The target is a gammaproteobacterial protein containing the N-terminal domain of NAD-dependent glycerol-3-phosphate dehydrogenase, and its sequence here may cover just one domain: MAEQQINVAVLGGGSFGTALASIAADNGARVRQWMRDETLVSQINNEHLNGRYLPHYLMNPAVHASSDIQAVLADAELVLIAIPSKAFRSVVQAAKAWLTPNQILVSTTKGIEQEGFLLMSQVLEQETGFSHIGVIAGPNLASEIADKQLTATVIASADPLTRTRVQQALGCRYFRVYASDDRHGVELGGALKIYTPLPQAWRLR

The starting design is a helical minibinder of 83 residues: GELEKYRRQYAKVEEAAEKAQNATTPDDALKWMQALSVHFEKLYDAFPNDPDVQQLAFDTAELMEKLYAKLKRLDAEAKAARQ

Predicted starting complex, target first:
């Protein structure tokens, strides 16, 4: 069946956020990427490069960068949060006035918030109370994705809509997105870099 | 050579796991959980097809769940002691 266009917001101007934004655009999504650095915004929009964090990677030119978080989040169906763990809560707090409960929020951040030792999905739950929360975790490097090396990751959520939408937005020939309903186990493994082997049917090698 | 490298990395994983299980403060627990992660990653990268290493991946993931629960308990205890 034909898939309708997915509106994707990416919060974060680092290497992983940039790679995910470009993958989503390659798959036909409308993609807006948020970052504070206006020089980086200009470079992405005019040159389609993230020279600071992912040099030599030509991004899909359909990715639109902006420092206006309200504009990035507007009409987004899927919000990928690629913010370092130290800044994760403060960015979510700044964003939440512009979020609506039907949006899907997905952390791509590996880490633990030191106060209370919280996982990023727990920070999302505390700040928003939304029901569509997921985590992307895996041993991926942004450079491997940029070079289109065959790699795999996991979307973990108890919410089937979240799993399906992330697979639609990001899954492609060189970036396989497997689904899991065990959000806590997958997120903890990613935060502490412990990845169980994938089921035999899903192995890439 | 390769057998000695295998034994050395495996021992580092076991040592980090033991120290994390025996930690008495939240900071020490997290420190050794992170060390466990680093040493296991090195072991897995070097011997990804070894059946014992693949089983250890599942065992370590299960242990990390228990260690995370311990970390939260130690943190709560430390905060209560400061009250």
């Amino acid at each position: 069946m034909a898939e309708q266009q997915i509106n994707v917001a990416v919060l974060g101007g680092g290497s992983f956020g940039t790679a995910l934004a470009s993958i989503a655009a390659d798959n036909g999504a409308r993609v807006r990427q948020w970052m504070r650095d206006e020089t980086l915004v200009s470079q992405i929009n005019n040159e389609h490069l993230n020279g600071r964090y992912l040099p030599h990677y030509l991004m899909n030119p359909a990715v639109h960068a902006s420092s206006d978080i309200q504009a990035v989040l507007a009409d987004a169906e899927l919000v990928l949060i690629a913010i370092p763990s130290k800044a994760f809560r403060s960015v979510v707090q700044a964003a939440k006035a512009w979020l609506t409960p039907n949006q899907i929020l997905v952390s791509t951040t590996k880490g633990i918030e030191q106060e209370g030792f919280l996982l990023m999905s727990q920070v999302l739950e505390q700040e928003t109370g939304f029901s569509h929360i997921g985590v992307i975790a895996g041993p991926n490097l942004a450079s491997e994705i940029a070079d289109k090396q065959l790699t795999a990751t996991v979307i973990a959520s108890a919410d089937p809509l979240t799993r399906t939408r992330v697979q639609q937005a990001l899954g492609c020939r060189y970036f396989r997105v497997y689904a899991s309903d065990d959000r806590h186990g997958v997120e903890l493994g990613g935060a502490l870099k412990i990845y169980t082997p994938l089921p035999q049917a899903w192995r890439l090698r | 050579g390769e057998l000695e490298k295998y034994r050395r990395q495996y021992a580092k994983v076991e040592e980090a796991a033991e120290k994390a299980q025996n930690a008495t403060t939240p900071d020490d627990a997290l420190k050794w959980m992170q060390a466990l992660s680093v040493h296991f990653e090195k072991l897995y990268d070097a011997f990804p097809n070894d059946p014992d290493v693949q089983q250890l991946a599942f065992d370590t993931a299960e242990l990390m769940e228990k260690l995370y629960a311990k970390l939260k308990r130690l943190d709560a205890e430390a905060k209560a002691a400061r009250q």

The site combines two stretches of the target. One holds a loop bearing Glu115, Phe117 and Leu119, followed by Gln122. The other runs from Asp182 through a helix presenting His184, Leu188 and Leu192, then into a loop spanning Lys193 to Pro197. The binder lays its second and third helices across this mostly hydrophobic surface.

All structures and effects described here come from structure prediction rather than measurement, and real binding may differ. Each round mutates the parent, the best design so far, so mutated residues always belong to the binder.

## Round 1: Tyr68

The mutation is asparagine in place of Tyr68, on the third helix. The tyrosine lies against the target's Leu119, His184 and Leu188, and hydrogen-bonds to Gln122 and the Phe117 backbone. The modelled interaction gets much weaker, and the binder cannot be placed reliably. Asparagine can form hydrogen bonds but is probably too short and polar to replace the ring.

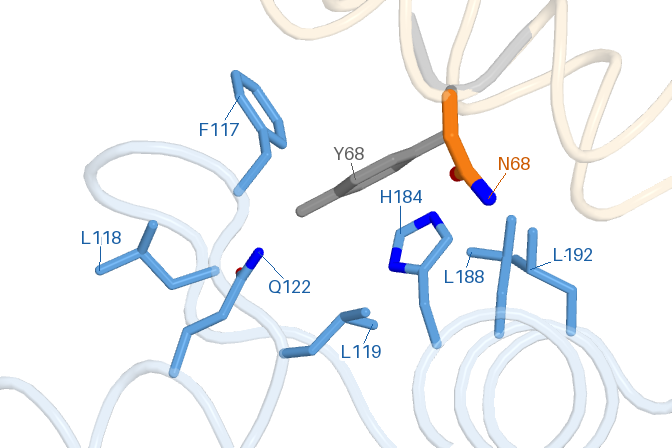
Asparagine (orange) in place of Tyr68 (gray), overlaid on the parent's pose, with target residues in blue, including Phe117, Gln122 and His184. Only one of the repeated predictions is pictured each time, with dashes for its possible hydrogen bonds; only those that persist from model to model count as bonds in the text.

## Round 2: Glu41 and Tyr68

This variant has tyrosine in place of Glu41, which grazes the target's Lys193 from the second helix, and leucine in place of Tyr68, beside the target's Leu119 and Leu188. It comes out far behind in the prediction, with no dependable pose. Leucine is hydrophobic but cannot supply tyrosine's hydrogen bonds, though either mutation could be responsible.

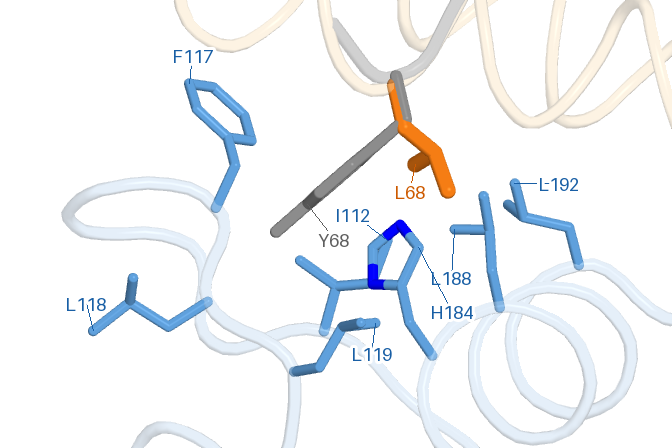
Leucine in place of Tyr68, overlaid on the parent's pose near the target's Phe117, Leu119 and Leu188.

## Round 3: Lys79

Isoleucine goes in place of Lys79, which forms a salt bridge with the target's Glu115 from late in the third helix. The predicted effect is negative, and the binder's position becomes uncertain. A hydrophobic side chain plausibly suits this acidic neighbor less well than a positive one.

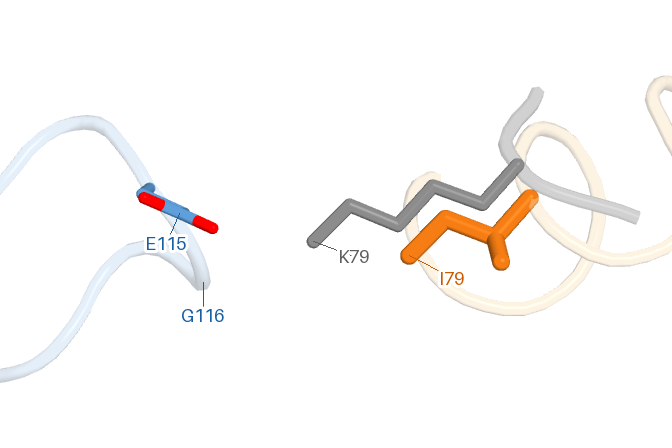
Isoleucine in place of Lys79, with the target's Glu115 and Gly116.

## Round 4: Glu41 and Tyr68

Glutamine in place of Glu41, near the target's Lys193, accompanies lysine in place of Tyr68, whose ring meets the target's Leu119, His184 and Leu188. The result is a far poorer predicted binder without a trustworthy pose. Putting a charge among leucines is probably costly, although glutamine's share is unknown.

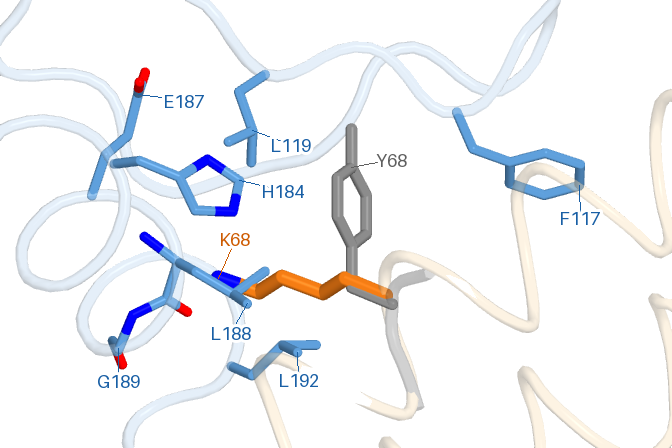
Lysine in place of Tyr68, overlaid on the parent's pose near the target's Leu119, His184 and Leu188.

## Round 5: Lys72 and Lys79

The third helix receives asparagine in place of Lys72, which hydrogen-bonds to the target's Gly116 backbone, and valine in place of Lys79, the partner of the target's Glu115. The pair is predicted to diminish binding greatly, and no clear arrangement emerges. Both shorter side chains may fail to reach the loop.

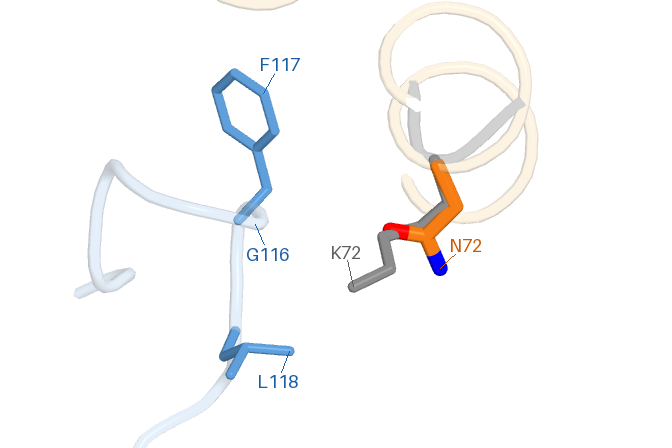
Asparagine in place of Lys72, overlaid on the parent's pose by the target's Gly116, Phe117 and Leu118.

## Round 6: Glu41

Here the only mutation is valine in place of Glu41, which makes just glancing contact with the target's Lys193. The modelled interaction gets far weaker, leaving the pose unresolved. So faint a contact does not explain the loss. Longer-range charge attraction or valine's low preference for helices might contribute.

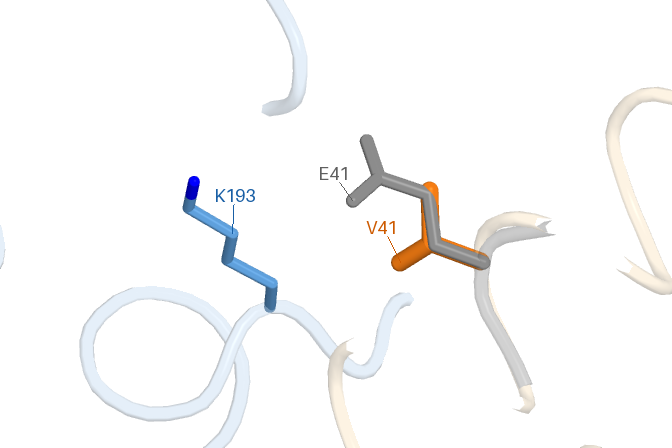
Valine in place of Glu41, overlaid on the parent's pose beside the target's Lys193.

## Round 7: Ala61

Glutamate goes in place of Ala61, a third-helix residue that brushes the target's Ile194 and Thr196. The variant comes out behind in the prediction and has no reliable placement. A larger, charged group may be hard to accommodate beside the hydrophobic Ile194.

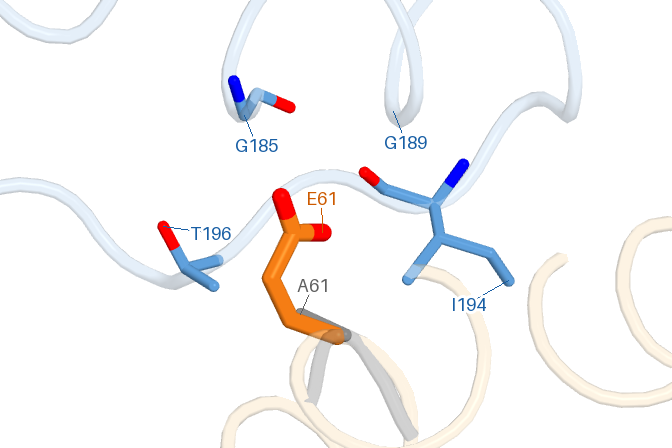
Glutamate in place of Ala61, overlaid on the parent's pose near the target's Gly185, Ile194 and Thr196.

## Round 8: Tyr44

The second helix takes serine in place of Tyr44, which only skims the target's Pro197. The predicted effect is positive, and this becomes the parent. Serine makes no lasting target contact, while the binder's Ser37 and Ala57 lose their packing against Ile194 and Pro197, respectively. The contacts leave the gain unexplained, though removing bulk may let the helices settle differently.

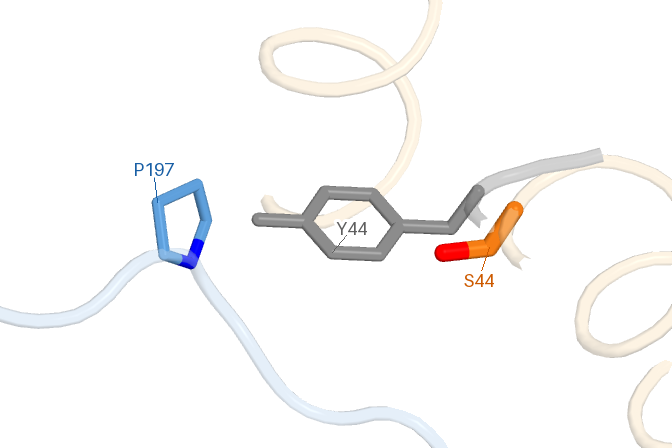
Serine in place of Tyr44, with the target's Pro197.

## Round 9: Phe58 and Tyr68

This round combines tryptophan in place of Phe58, which rests on the target's Thr196 and Pro197, with phenylalanine in place of Tyr68, which hydrogen-bonds to the target's Phe117 and Gln122. The variant is a poorer predicted binder. Both rings keep their packing partners, and the binder's Lys72 gains a hydrogen bond to the Phe117 backbone, but position 68 loses its own. The missing hydroxyl is a likely cause, though tryptophan may also matter.

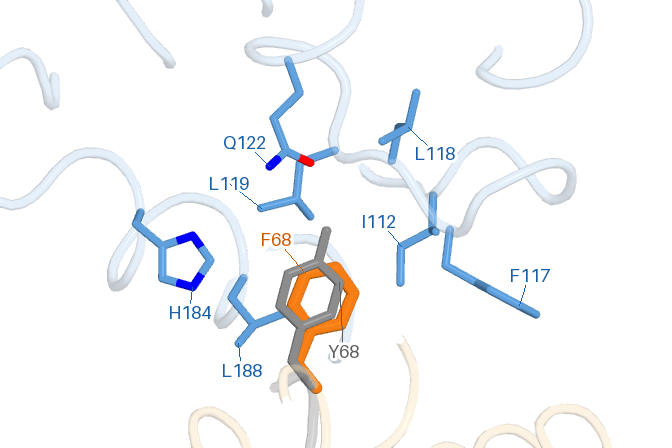
Phenylalanine in place of Tyr68, among the target's Phe117, Leu119, Gln122, His184 and Leu188.

## Round 10: Phe40

Isoleucine goes in place of Phe40, which presses against the target's Ile194 from the second helix. This is predicted to diminish binding sharply, and the complex has no convincing pose. Hydrophobicity alone seems insufficient here: the ring's reach and shape probably count.

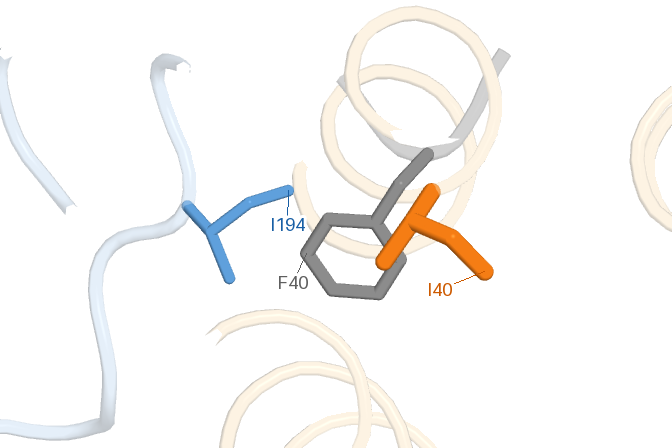
Isoleucine in place of Phe40, overlaid on the parent's pose next to the target's Ile194.

## Round 11: Met64 and Lys79

The mutations are isoleucine in place of Met64, which nestles against the target's Leu192 and Ile194, and arginine in place of Lys79, paired with the target's Glu115. The predicted effect is strongly negative, with the placement uncertain. Arginine keeps the charge, so suspicion falls on exchanging flexible methionine for a shorter, branched residue, but that change is not tested alone.

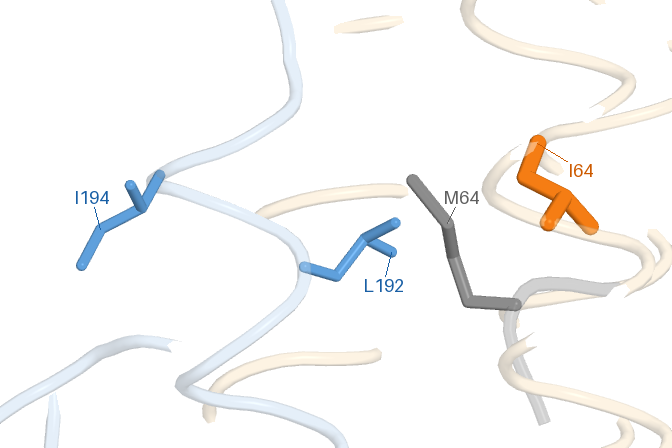
Isoleucine in place of Met64, with the target's Leu192 and Ile194.

## Round 12: Ser37

Glycine goes in place of Ser37, which hydrogen-bonds from the second helix to the target's Leu192 backbone. The modelled interaction gets stronger, and the mutation is carried forward. Glycine only lightly meets the target's Leu192, Lys193 and Ile194, but the binder's Met33 now rests against Leu192, and its Glu41 lies along Lys193 and forms a salt bridge with it. Removing a side chain may allow a closer approach that outweighs the lost hydrogen bond.

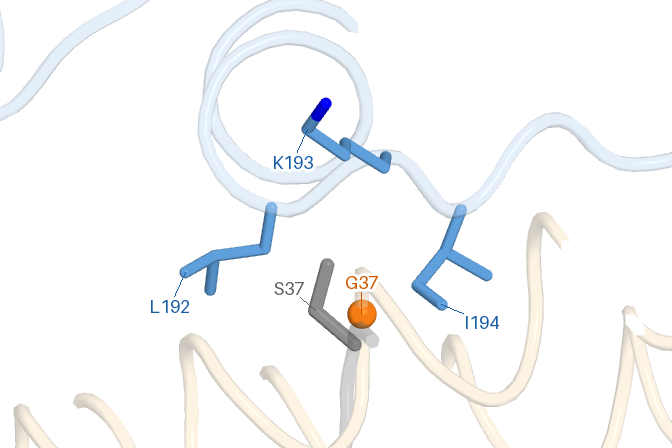
Glycine in place of Ser37, facing the target's Leu192, Lys193 and Ile194.

## Round 13: Asp75

The third helix takes histidine in place of Asp75, which leans on the target's Phe117. The prediction is essentially unchanged, so the parent stays. Histidine contacts Gly116 as well as Phe117, while the binder's Lys79 loses its salt bridge to Glu115. The gain and loss may cancel.

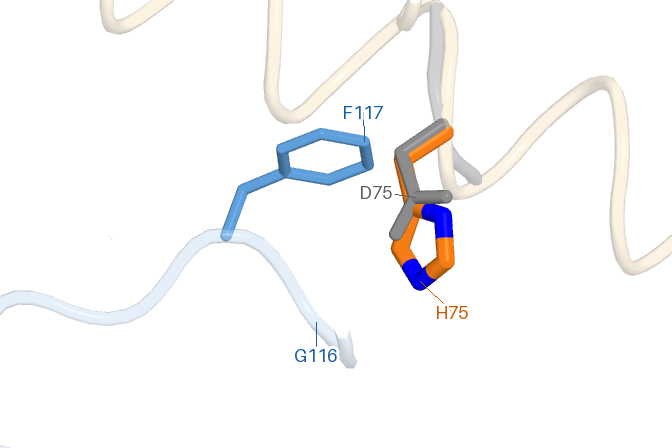
Histidine in place of Asp75, with the target's Gly116 and Phe117.

## Round 14: His39 and Glu65

Asparagine in place of His39, a second-helix residue without steady target contact, comes with lysine in place of Glu65, which hydrogen-bonds to the target's His184 and touches Leu188 from the third helix. The variant comes out ahead in the prediction, and both mutations enter the parent. Lys65 forms a salt bridge with the target's Asp182, while the binder's Ala57 gains contact with Thr196 and its Met64 with Leu188. Asn39 still has no steady partner, making the charge pair the likelier explanation, though neither mutation is isolated.

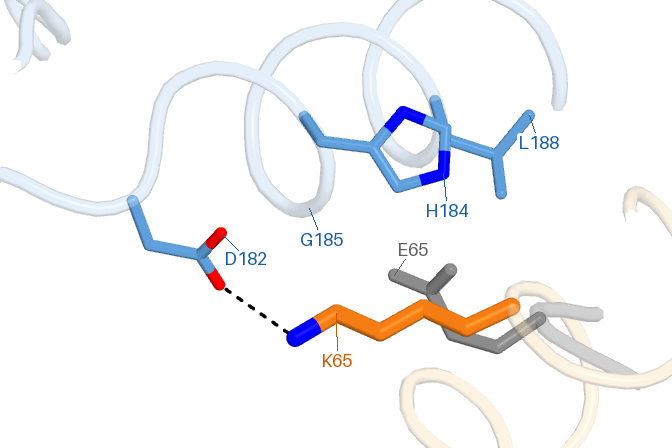
Lysine in place of Glu65, near the target's Asp182, His184 and Leu188.

## Round 15: Ala16 and Tyr68

This variant carries lysine in place of Ala16, on the first helix with no regular target contact, and alanine in place of Tyr68, which spans the target's Phe117 loop and His184 helix. It is a much poorer predicted binder, lacking a credible pose. Losing both ring and hydroxyl probably dominates, although Lys16 could contribute.

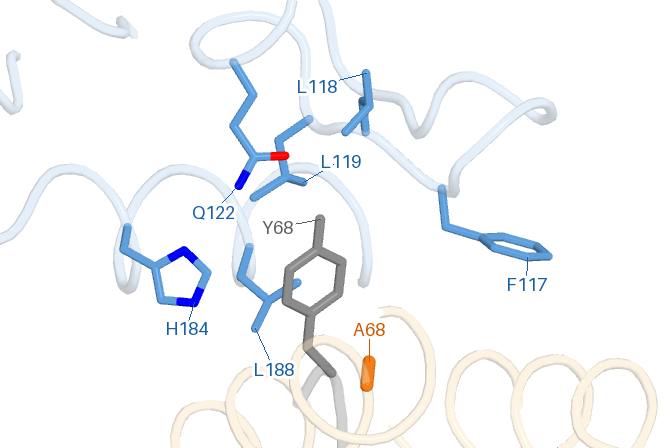
Alanine in place of Tyr68, overlaid on the parent's pose near the target's Leu119, Gln122 and His184.

## Round 16: Ala57

Glutamate goes in place of Ala57, which sits against the target's Thr196. The modelled interaction gets weaker. Glutamate merely grazes the target's Ile194 and Tyr195, and the binder's Gln54 loses contact with Pro197. The added size or charge may push this end of the third helix off the loop.

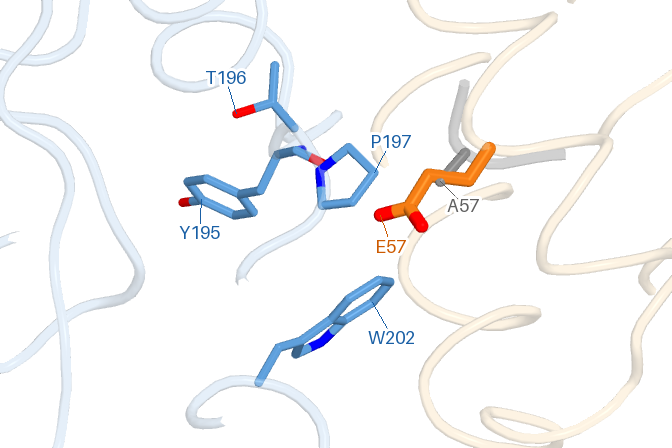
Glutamate in place of Ala57, with the target's Tyr195, Thr196 and Pro197.

## Round 17: Asp27

The mutation is isoleucine in place of Asp27, early in the second helix and just within reach of the target's Phe117. Predicted binding stays about level, and the parent is kept. Isoleucine finds no consistent partner, suggesting that this position is peripheral.

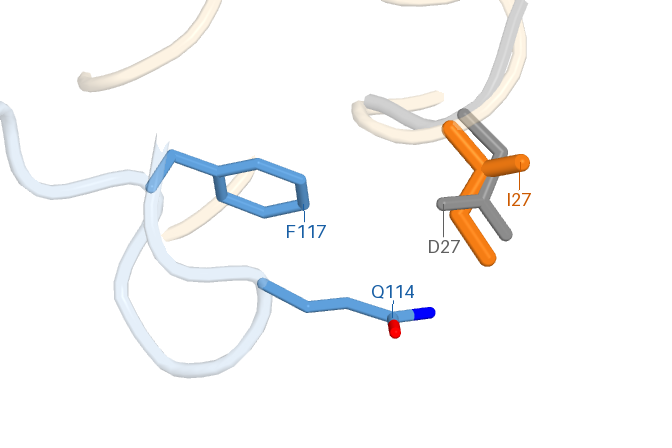
Isoleucine in place of Asp27, with the target's Gln114 and Phe117.

## Round 18: Ala57 and Ala61

Serine in place of Ala57, which contacts the target's Thr196, joins tryptophan in place of Ala61, which skims the target's Ile194 and Thr196. The variant comes out far behind in the prediction. Tryptophan reaches the target's Gly185 and Val186, but serine holds no steady contact, and the binder's Gln54 and Phe58 lose Pro197 and Thr196, respectively. The large ring may wedge the helix away, though serine's part cannot be separated.

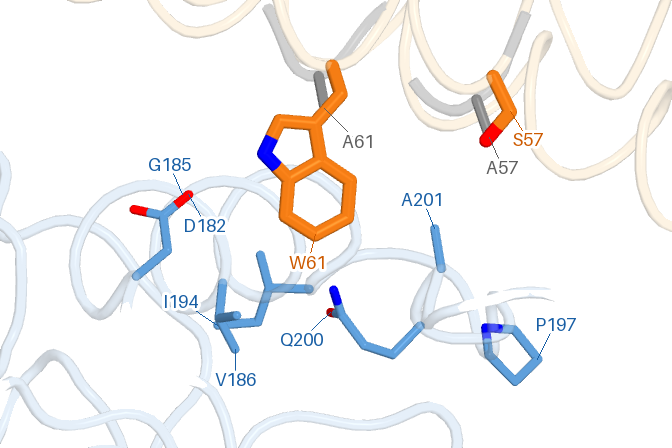
Tryptophan in place of Ala61 and serine in place of Ala57, near the target's Gly185, Val186, Ile194 and Pro197.

## The resulting design

The best design is the parent from round 14, a far better predicted binder than the start, with a confidently modelled interface. It carries glycine in place of Ser37, asparagine in place of His39, serine in place of Tyr44 and lysine in place of Glu65.

Its sequence is: GELEKYRRQYAKVEEAAEKAQNATTPDDALKWMQALGVNFEKLSDAFPNDPDVQQLAFDTAELMKKLYAKLKRLDAEAKAARQ

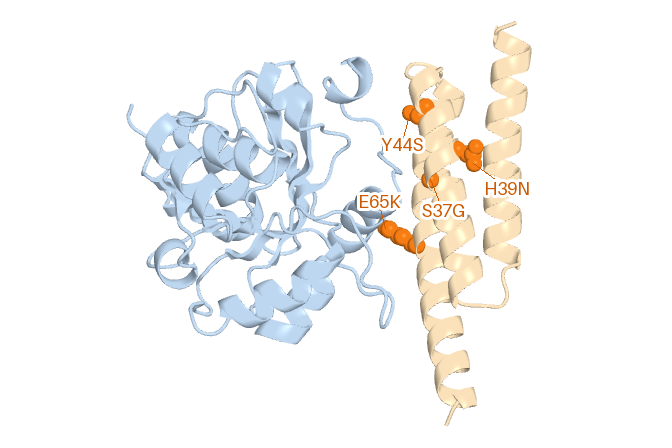
The final complex, with the target in pale blue, the binder in pale orange and side chains that differ from the start as orange spheres.

The predictions favor tyrosine at binder position 68, combining ring packing on the target's Leu119, His184 and Leu188 with hydrogen bonds to Gln122 and the Phe117 backbone. Every variant replacing it falls behind. They also favor an aromatic Phe40 and probably a flexible Met64 against the target's Ile194. The binder's Pro26, Leu30, Leu71 and Asp75 surround the target's Phe117, while its Gln54, Ala57 and Phe58 cover the target's Thr196 and Pro197.

Around this core, the favored charges complement the target: binder Glu41 for Lys193, Lys65 for Asp182 and Lys79 for Glu115, with Lys72 reaching the Gly116 backbone. Elsewhere small residues are preferred, namely glycine at 37, serine at 44 and alanine at 57 and 61. The predictions argue against bulk or negative charge at those alanines, and against valine or isoleucine in place of the longer side chains at 40, 41 and 79.